The target is mycoredoxin Mrx1, a small redox protein from bacteria of the Terrabacteria group. Its binding site here spans a helix, the loop leading into it, and a neighbouring patch where another loop runs into a second helix. The binder is an antibody Fv.

Target sequence: MTNAALTMYTTSWCGYCFRLKTALKAQGIAYDEVDIEQDSAAADFVSSVNGGNRTVPTVKFADGSTMTNPSASEVKAKLTG

Starting binder: VH: EVKLEESGGGLVQPGGSMKLSCAASGFSFSKFQMDWVRQSPEKGLEWVAEIQPKPRNYAIHYAESVKGRFTVSRDDSKSSVYLQMNSLRAEDTGIYYCSGIVFFYWGQGTLVTVSA VL: QVVLTQSPGIMSASPGEKVTITCSASSSVKKMYWFQQKPGTSPKLWIYSTDDLASGVPARFRGSGSGTSYSLTISRMEAEDAATYYCQQEEYYPITFGGGTKLEIK

The two are predicted to dock like this:
Amino acid sequence: MTNAALTMYTTSWCGYCFRLKTALKAQGIAYDEVDIEQDSAAADFVSSVNGGNRTVPTVKFADGSTMTNPSASEVKAKLTG
Amino acid sequence: EVKLEESGGGLVQPGGSMKLSCAASGFSFSKFQMDWVRQSPEKGLEWVAEIQPKPRNYAIHYAESVKGRFTVSRDDSKSSVYLQMNSLRAEDTGIYYCSGIVFFYWGQGTLVTVSA
Amino acid sequence: QVVLTQSPGIMSASPGEKVTITCSASSSVKKMYWFQQKPGTSPKLWIYSTDDLASGVPARFRGSGSGTSYSLTISRMEAEDAATYYCQQEEYYPITFGGGTKLEIK
Repeated sequence: MTNAALTMYTTSWCGYCFRLKTALKAQGIAYDEVDIEQDSAAADFVSSVNGGNRTVPTVKFADGSTMTNPSASEVKAKLTG
Repeated sequence: EVKLEESGGGLVQPGGSMKLSCAASGFSFSKFQMDWVRQSPEKGLEWVAEIQPKPRNYAIHYAESVKGRFTVSRDDSKSSVYLQMNSLRAEDTGIYYCSGIVFFYWGQGTLVTVSA
Repeated sequence: QVVLTQSPGIMSASPGEKVTITCSASSSVKKMYWFQQKPGTSPKLWIYSTDDLASGVPARFRGSGSGTSYSLTISRMEAEDAATYYCQQEEYYPITFGGGTKLEIK
């Protein structure tokens, strides 16, 4: 996935991330993926928007806003709204 | 193709013990949580136990009805999850399903019957 | 624990009818999950995160709701939709399921 309107922050062992990626792929929604275990700045960002917790999945939109553990439908609504 | 294959069920007397196994294939088993869920006509679907992967320190949670009697474990080298059931009661009767990646995948189930 | 109460427990619908199955939670949750089960098979994840259809689920299915009130809707019943549907929450331990709604085709 490249040149996406949104970024998904993940870990390789995140079951909810797996489910969201599956749903976004089924809907043809592109995203950049960042593994927070491999990127300390990304982990810090995720923590900063989640009250100090490294909660994944967290998605960031082009306008800088975020959603934590959203449905694919919620992501789609933001992208089209 | 993802497969979860439970085994080890059968008939057991109250107070007895039984160990269930679930062999997984087709996904990165060691990365994800595994759960046991049972089903009976009387109680429907009932979550039993959860075991987290190594990055979550293999953390375990149990339903209150089985705490102290059941032990969930996993062996990542064999892509398998286990449920040791002790002090079995009639109300433990049901089909036991192994489930992976937060209930995304389910096995076929193995029947456990606890009867005198 | 969060008790999930499904309504109705059993219902029948003719082909083409709109079907609505409800799930009421004893306390507020952020997401609801739905499973379909046919006789002799294991449950299948059907709708996750309240309104996301799992792979292969027909577009006639819709999930909705928030807080303590959630629903699964079939816009036009098909024979293949006859099954038992369970709602489930996984936000709080213990993880709980609803009692199920058995949907039959007339």

Every structure and every effect on binding described here comes from a computer prediction, and none has been measured. Binder residues are marked heavy or light and numbered sequentially along each chain, without an antibody numbering scheme. Unmarked residues, such as Arg19, belong to the target. Each variant makes one swap in the parent sequence, meaning the best design so far, and replaces it only if predicted to bind better.

Does heavy F104I, which replaces a CDR-H3 ring lying against the target's Phe18, Arg19 and Thr22, make the binder stickier? No, it is predicted to be less sticky. Isoleucine reaches Phe18 and Arg19 but misses Thr22. Heavy Ile101 also leaves Gly15, heavy Tyr105 leaves Phe18, and light Tyr48 loses its hydrogen bond to the Ala23 backbone. The broad ring probably helps seat its neighbours on the helix.

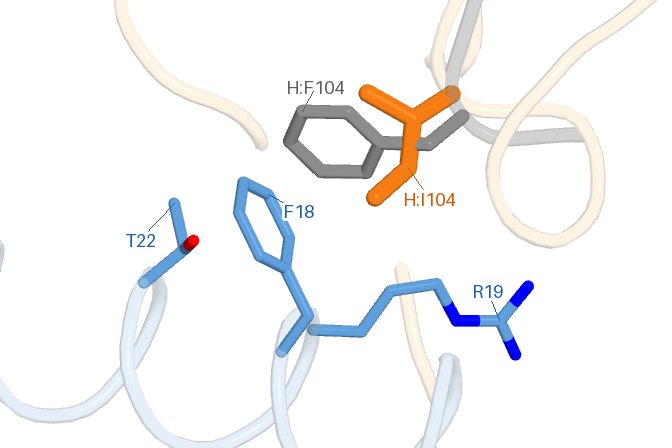
Heavy F104I beside Phe18, Arg19 and Thr22, with the old side chain gray, the new one orange and the target's residues blue. Here and below, any dashes link polar atoms that lie close in one sampled model; the discussion ignores those that don't recur across predictions.

Heavy Val102 in CDR-H3 touches Gly15, Tyr16 and Arg19, and its backbone hydrogen bonds to Arg19. Should I worry that heavy V102I might wreck binding? No, it is predicted to enhance it, and this variant becomes the parent sequence. Isoleucine keeps the same partners, so the contacts alone do not explain the gain. Its extra carbon may fill the space more snugly.

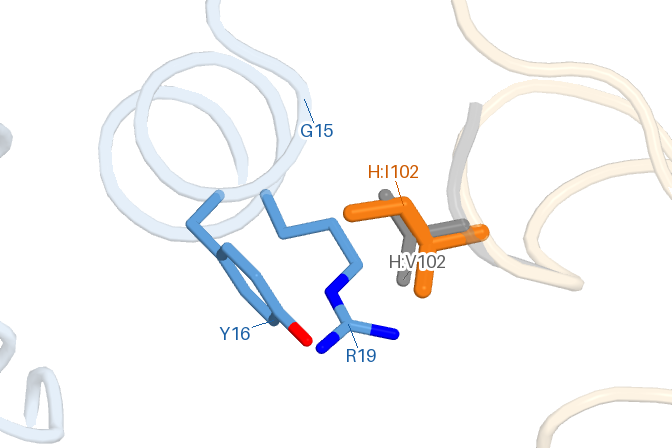
Heavy V102I with the target's Gly15, Tyr16 and Arg19.

Is heavy R56V, which shortens a CDR-H2 side chain resting on Trp13, beneficial, detrimental or neutral? Neutral, by prediction, so arginine stays. Valine also touches Trp13, suggesting that this contact needs some nonpolar surface and has little use for the positive charge.

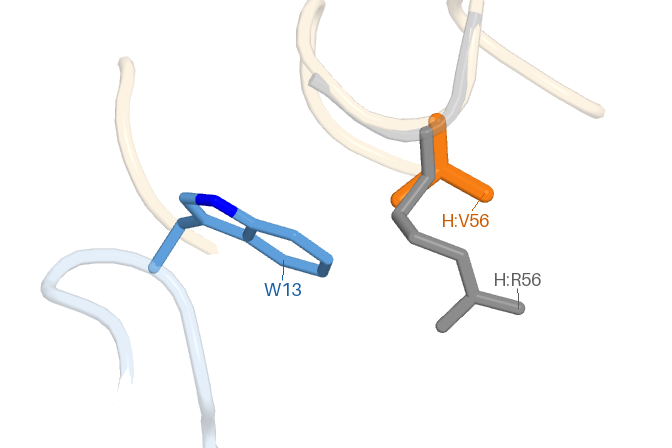
Heavy R56V with the target's Trp13.

Light Asp51 in CDR-L2 hydrogen bonds to Ser71 and, through its backbone, to Ser73. Following light D51W, how does the binder compare with the parent sequence? It is predicted to bind better, and the swap is carried forward. Tryptophan gives up those bonds to lie across Ser71, Ser73 and Glu74, while light Glu90 loses its hydrogen bond to Tyr16. Wider surface coverage, and perhaps the removal of a negative charge near Glu74, seem to outweigh the losses.

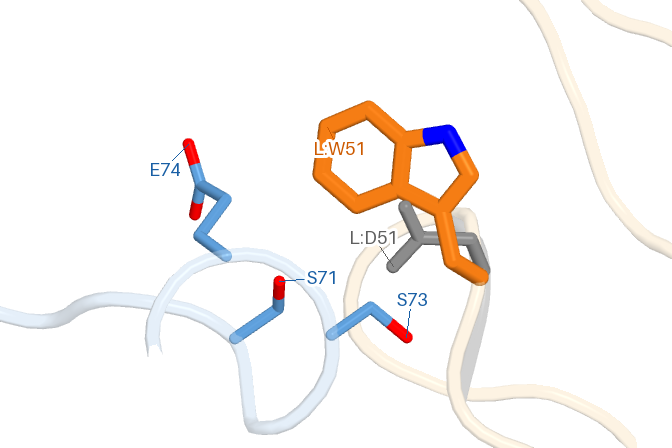
Light D51W with the target's Ser71, Ser73 and Glu74.

Would heavy Y105I, which replaces a CDR-H3 tyrosine touching Phe18, bind more weakly than the parent sequence, or more strongly? More weakly, the prediction says. Isoleucine finds no lasting contact with the target, probably because it lacks the reach and flat face of the ring.

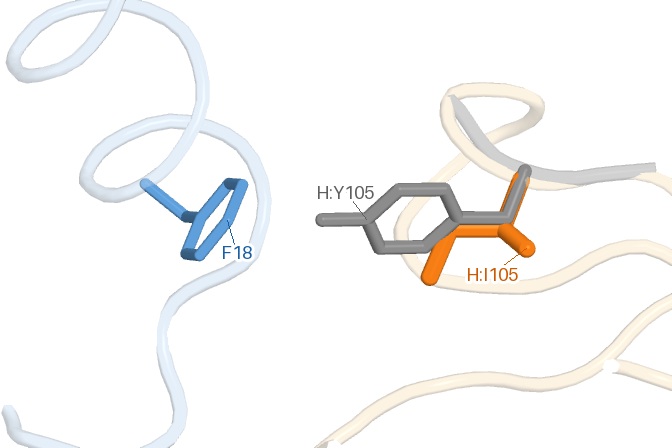
Heavy Y105I with the target's Phe18.

Light Asp52 in CDR-L2 sits against Ala23, Ser71 and Ala72, and hydrogen bonds to the backbone of Ala72 and Ser73 and to the Ser73 side chain. Does light D52Y make the binder stickier? No, it is predicted to be far less sticky. The variant cannot be placed reliably on the target, so its contacts are unknown. Aspartate suits the exposed backbone NH groups at the start of a helix, and a bulky, neutral ring is probably a poor substitute.

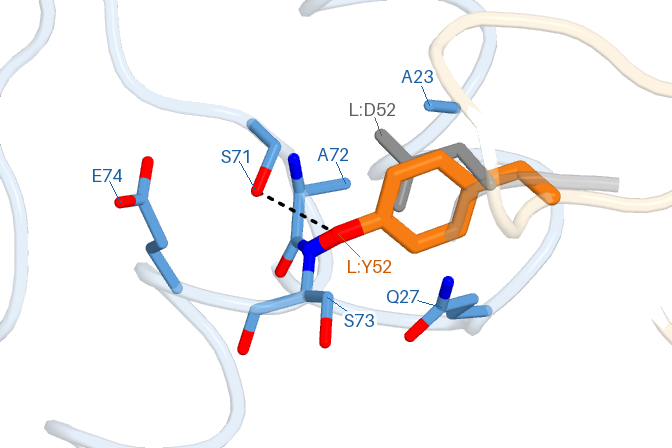
Light D52Y with the target's Ala23, Gln27 and Ser71 through Glu74.

Is there reason to fear light S49T, which adds a methyl group to a CDR-L2 residue touching Ser71? No, it seems to leave predicted binding alone, and serine stays. Threonine meets the same residue, and the added methyl apparently finds nothing useful to do.

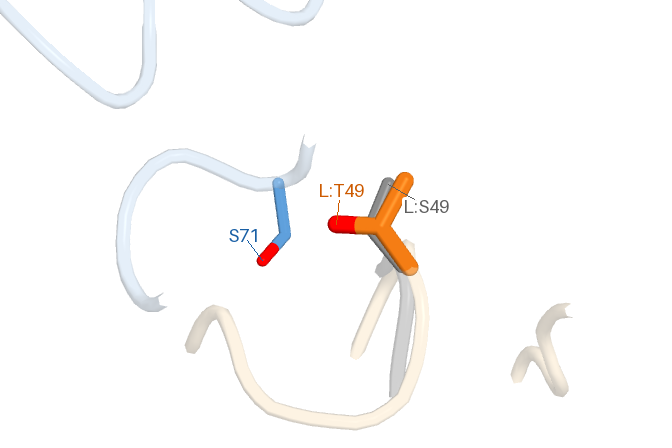
Light S49T with the target's Ser71.

Heavy Phe32 in CDR-H1 nestles against Trp13, Cys14, Gly15 and Phe18. Which word fits heavy F32Y: beneficial, detrimental or neutral? The computed effect is neutral, and the parent sequence is unchanged. Tyrosine keeps all those contacts, which suggests that the shared ring does the work and the hydroxyl is simply tolerated.

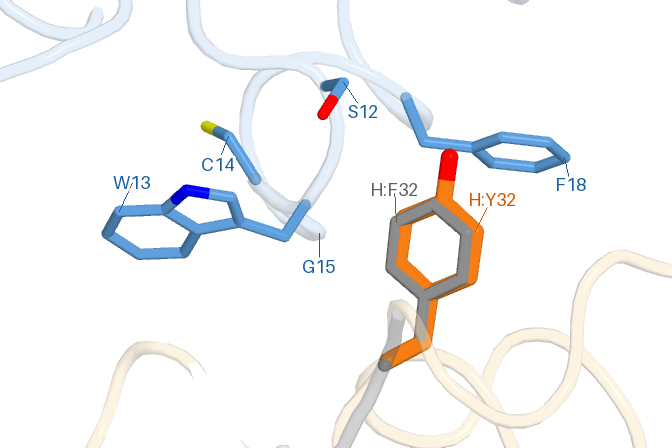
Heavy F32Y with the target's Ser12, Trp13, Cys14, Gly15 and Phe18.

How does the binder compare with the parent sequence after light D52N, which puts an amide in place of the carboxylate bonded to Ala72 and Ser73? It is predicted to bind far worse. Asparagine hydrogen bonds to Ser71, Ser73 and the Ser73 backbone, but loses Ala72 and Ala23. Light Glu90 regains its bond to Tyr16, while heavy Phe104 slips off Thr22 and light Tyr48 no longer leans on Arg19. Since the two side chains are nearly the same size, the loss points to the charge and paired acceptor oxygens of aspartate.

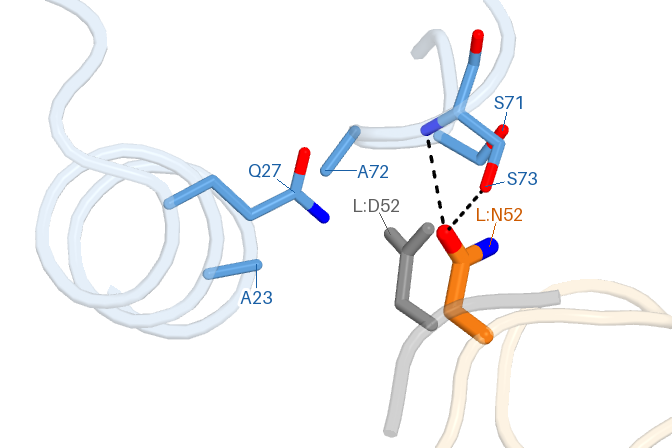
Light D52N with the target's Ala23, Gln27, Ser71, Ala72 and Ser73.

Light Glu90 in CDR-L3 forms a salt bridge with Arg19. Would the light E90D variant be a weaker or a stronger binder than the parent sequence? Weaker, as modelled. Aspartate touches Tyr16 and hydrogen bonds to it, but the salt bridge is gone. Being one carbon shorter, it probably cannot bring its charge close enough to the arginine.

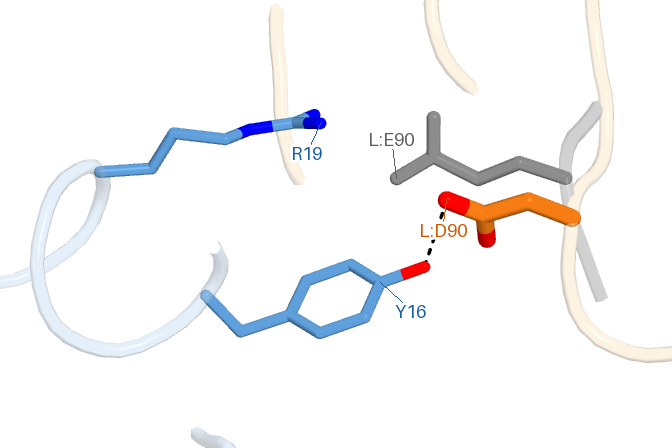
Light E90D with the target's Tyr16 and Arg19.

Does light E90Q, which keeps the length of that same partner of Arg19 and removes its charge, make the binder stickier? No, far less sticky in the prediction. Glutamine hydrogen bonds to Tyr16 and Arg19, while heavy Phe104 loses Thr22 and heavy Tyr105 loses Phe18. Neutral hydrogen bonds seem unable to stand in for the salt bridge. The smaller penalty for aspartate suggests that charge matters most here, with reach also counting.

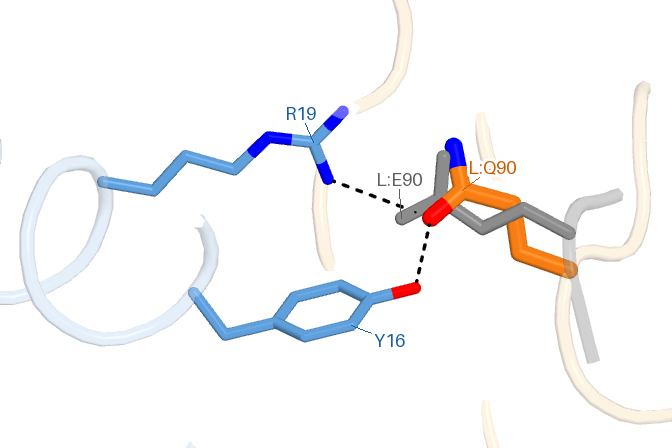
Light E90Q with the target's Tyr16 and Arg19.

Should I worry about light D52G, which removes the side chain bonded to Ala72 and Ser73? Yes, binding is predicted to worsen greatly. No trustworthy arrangement of the complex emerges, so there are no new contacts to read. Glycine adds no bulk, which makes the missing carboxylate a likely cause, perhaps along with a floppier loop.

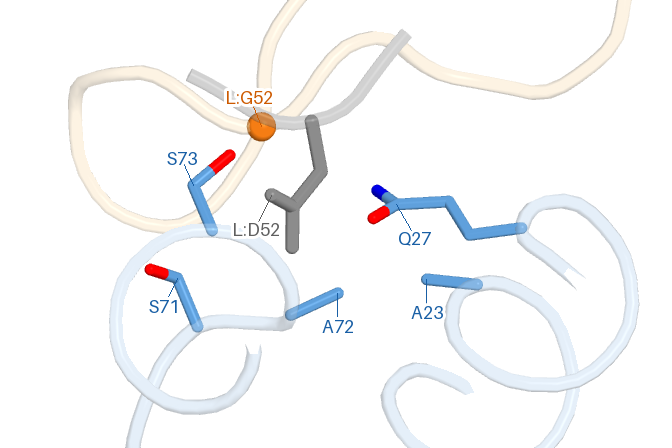
Light D52G with the target's Ala23, Gln27, Ser71, Ala72 and Ser73.

Is light M-for-D at this position, the swap light D52M, beneficial, detrimental or neutral, given that it offers Ala72 and Ser73 a flexible, nonpolar chain in place of their hydrogen-bond partner? Strongly detrimental, by prediction. Once more the binder's placement is too uncertain to interpret. Methionine presumably leaves the backbone at the tip of the helix without a good acceptor.

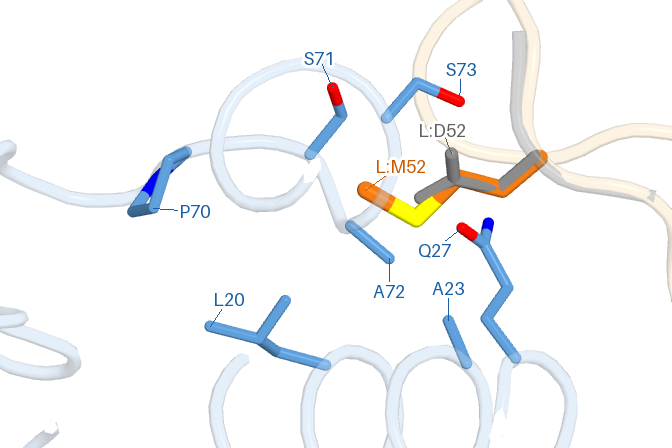
Light D52M, laid onto the earlier design's pose, with target residues including Ala23, Ser71, Ala72 and Ser73.

Following heavy R56T, which trades the arginine on Trp13 for a small polar residue, how does the binder compare with the parent sequence? It is expected to bind comparably, and the swap is not kept. Threonine still touches Trp13, and heavy Pro53 now does too. With arginine, valine and threonine faring alike, this position looks permissive.

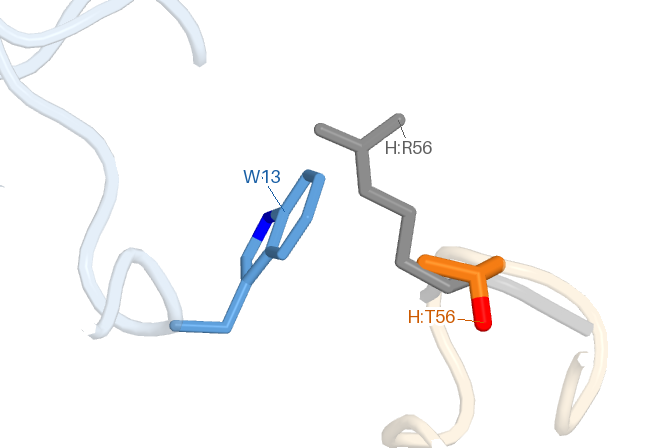
Heavy R56T with the target's Trp13.

Light Tyr33 in CDR-L1 lies against Arg19 and hydrogen bonds to it. Would light Y33D bind more weakly than the parent sequence, or more strongly? More strongly, according to the prediction, and it becomes the new parent sequence. Aspartate forms a salt bridge with Arg19 alongside the one from light Glu90. That glutamate also recovers its hydrogen bond to Tyr16, while heavy Ile101 loses touch with Gly15. Arginine can engage more than one carboxylate, and the added charge pairing is probably worth more than the ring was.

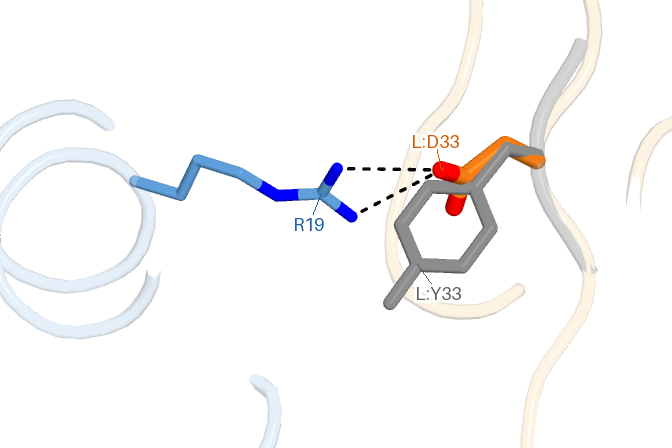
Light Y33D with the target's Arg19.

Does heavy F104L, which puts leucine where the ring meets Phe18, Arg19 and Thr22, make the binder stickier? No, the modelled variant is less sticky. Leucine touches only Phe18, and heavy Tyr105 loses its own contact there, although heavy Ile101 returns to Gly15. As with isoleucine, a greasy side chain seems insufficient without the span of the ring.

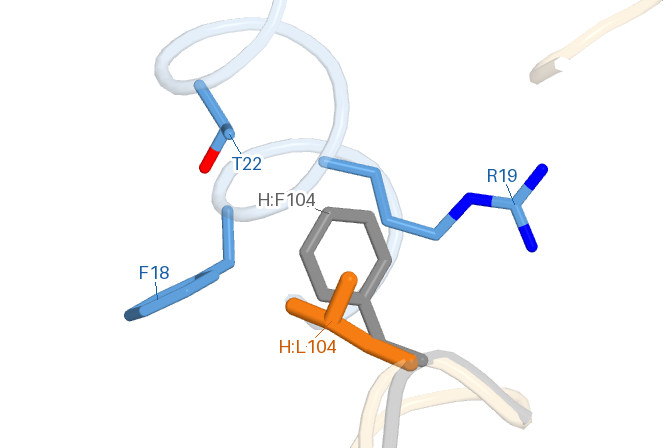
Heavy F104L with the target's Phe18, Arg19 and Thr22.

Need I be concerned about heavy Y105R, which exchanges the tyrosine on Phe18 for a long, charged side chain? Yes, binding is predicted to worsen. Arginine can stack on aromatic rings, but here it settles on no target residue. Length alone apparently does not replace the contact between the two rings.

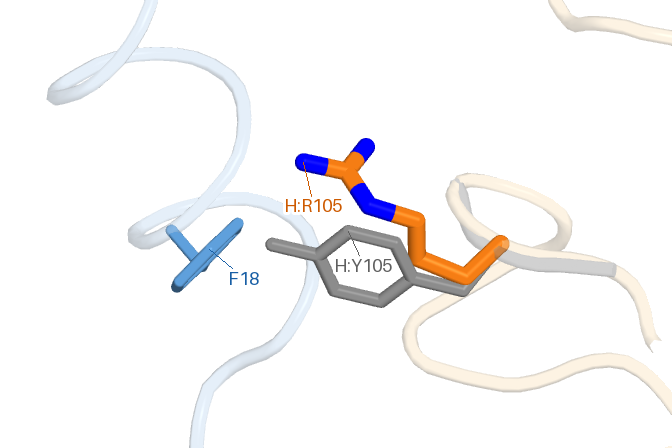
Heavy Y105R with the target's Phe18.

Light Tyr48, a framework residue, rests on Arg19 and Ala23 and hydrogen bonds to the backbone of both. Is light Y48F best called beneficial, detrimental or neutral? Neutral in the prediction, so tyrosine stays. Phenylalanine loses the hydrogen bonds but still covers both residues. The bonds may bring little net gain because the same groups could otherwise bond to water.

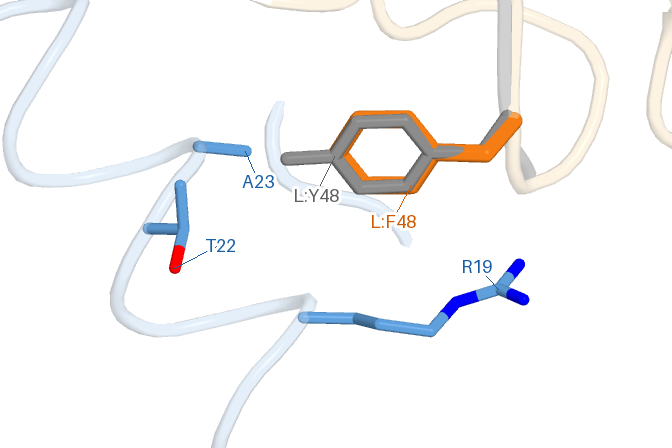
Light Y48F with the target's Arg19, Thr22 and Ala23.

Which design comes out best overall? It is the one carrying heavy V102I, light D51W and light Y33D. It is predicted to bind far better than the starting binder, and its interface is modelled with confidence.

Final binder: VH: EVKLEESGGGLVQPGGSMKLSCAASGFSFSKFQMDWVRQSPEKGLEWVAEIQPKPRNYAIHYAESVKGRFTVSRDDSKSSVYLQMNSLRAEDTGIYYCSGIIFFYWGQGTLVTVSA VL: QVVLTQSPGIMSASPGEKVTITCSASSSVKKMDWFQQKPGTSPKLWIYSTWDLASGVPARFRGSGSGTSYSLTISRMEAEDAATYYCQQEEYYPITFGGGTKLEIK

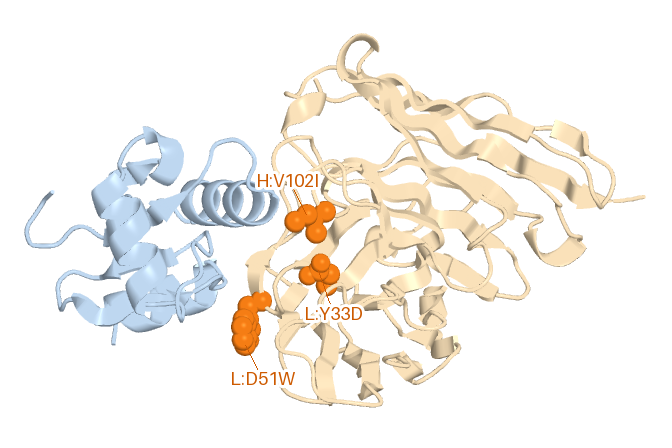
The whole final complex, with the target pale blue, the binder pale orange and the side chains that differ from the start as orange spheres.

What, then, does this target want from a binder? Above all, the predictions favor well-placed negative charges. Light 52 needs aspartate facing the start of the helix at Ala72 and Ser73, where even asparagine is very costly. Arg19 is best met by glutamate at light 90, with both its length and its charge, together with aspartate at light 33. An acid is not favored everywhere, though: at light 51, near Glu74, tryptophan does better.

Around Phe18, the predictions favor aromatic rings, with phenylalanine at heavy 104, tyrosine at heavy 105 and either at heavy 32. At heavy 102, isoleucine is preferred to valine. Heavy 56, light 48 and light 49 tolerate the swaps tried without gaining from them. The changes to avoid are removing the carboxylate at light 52, shortening or neutralizing light Glu90, and trading the rings at heavy 104 and 105 for nonaromatic side chains.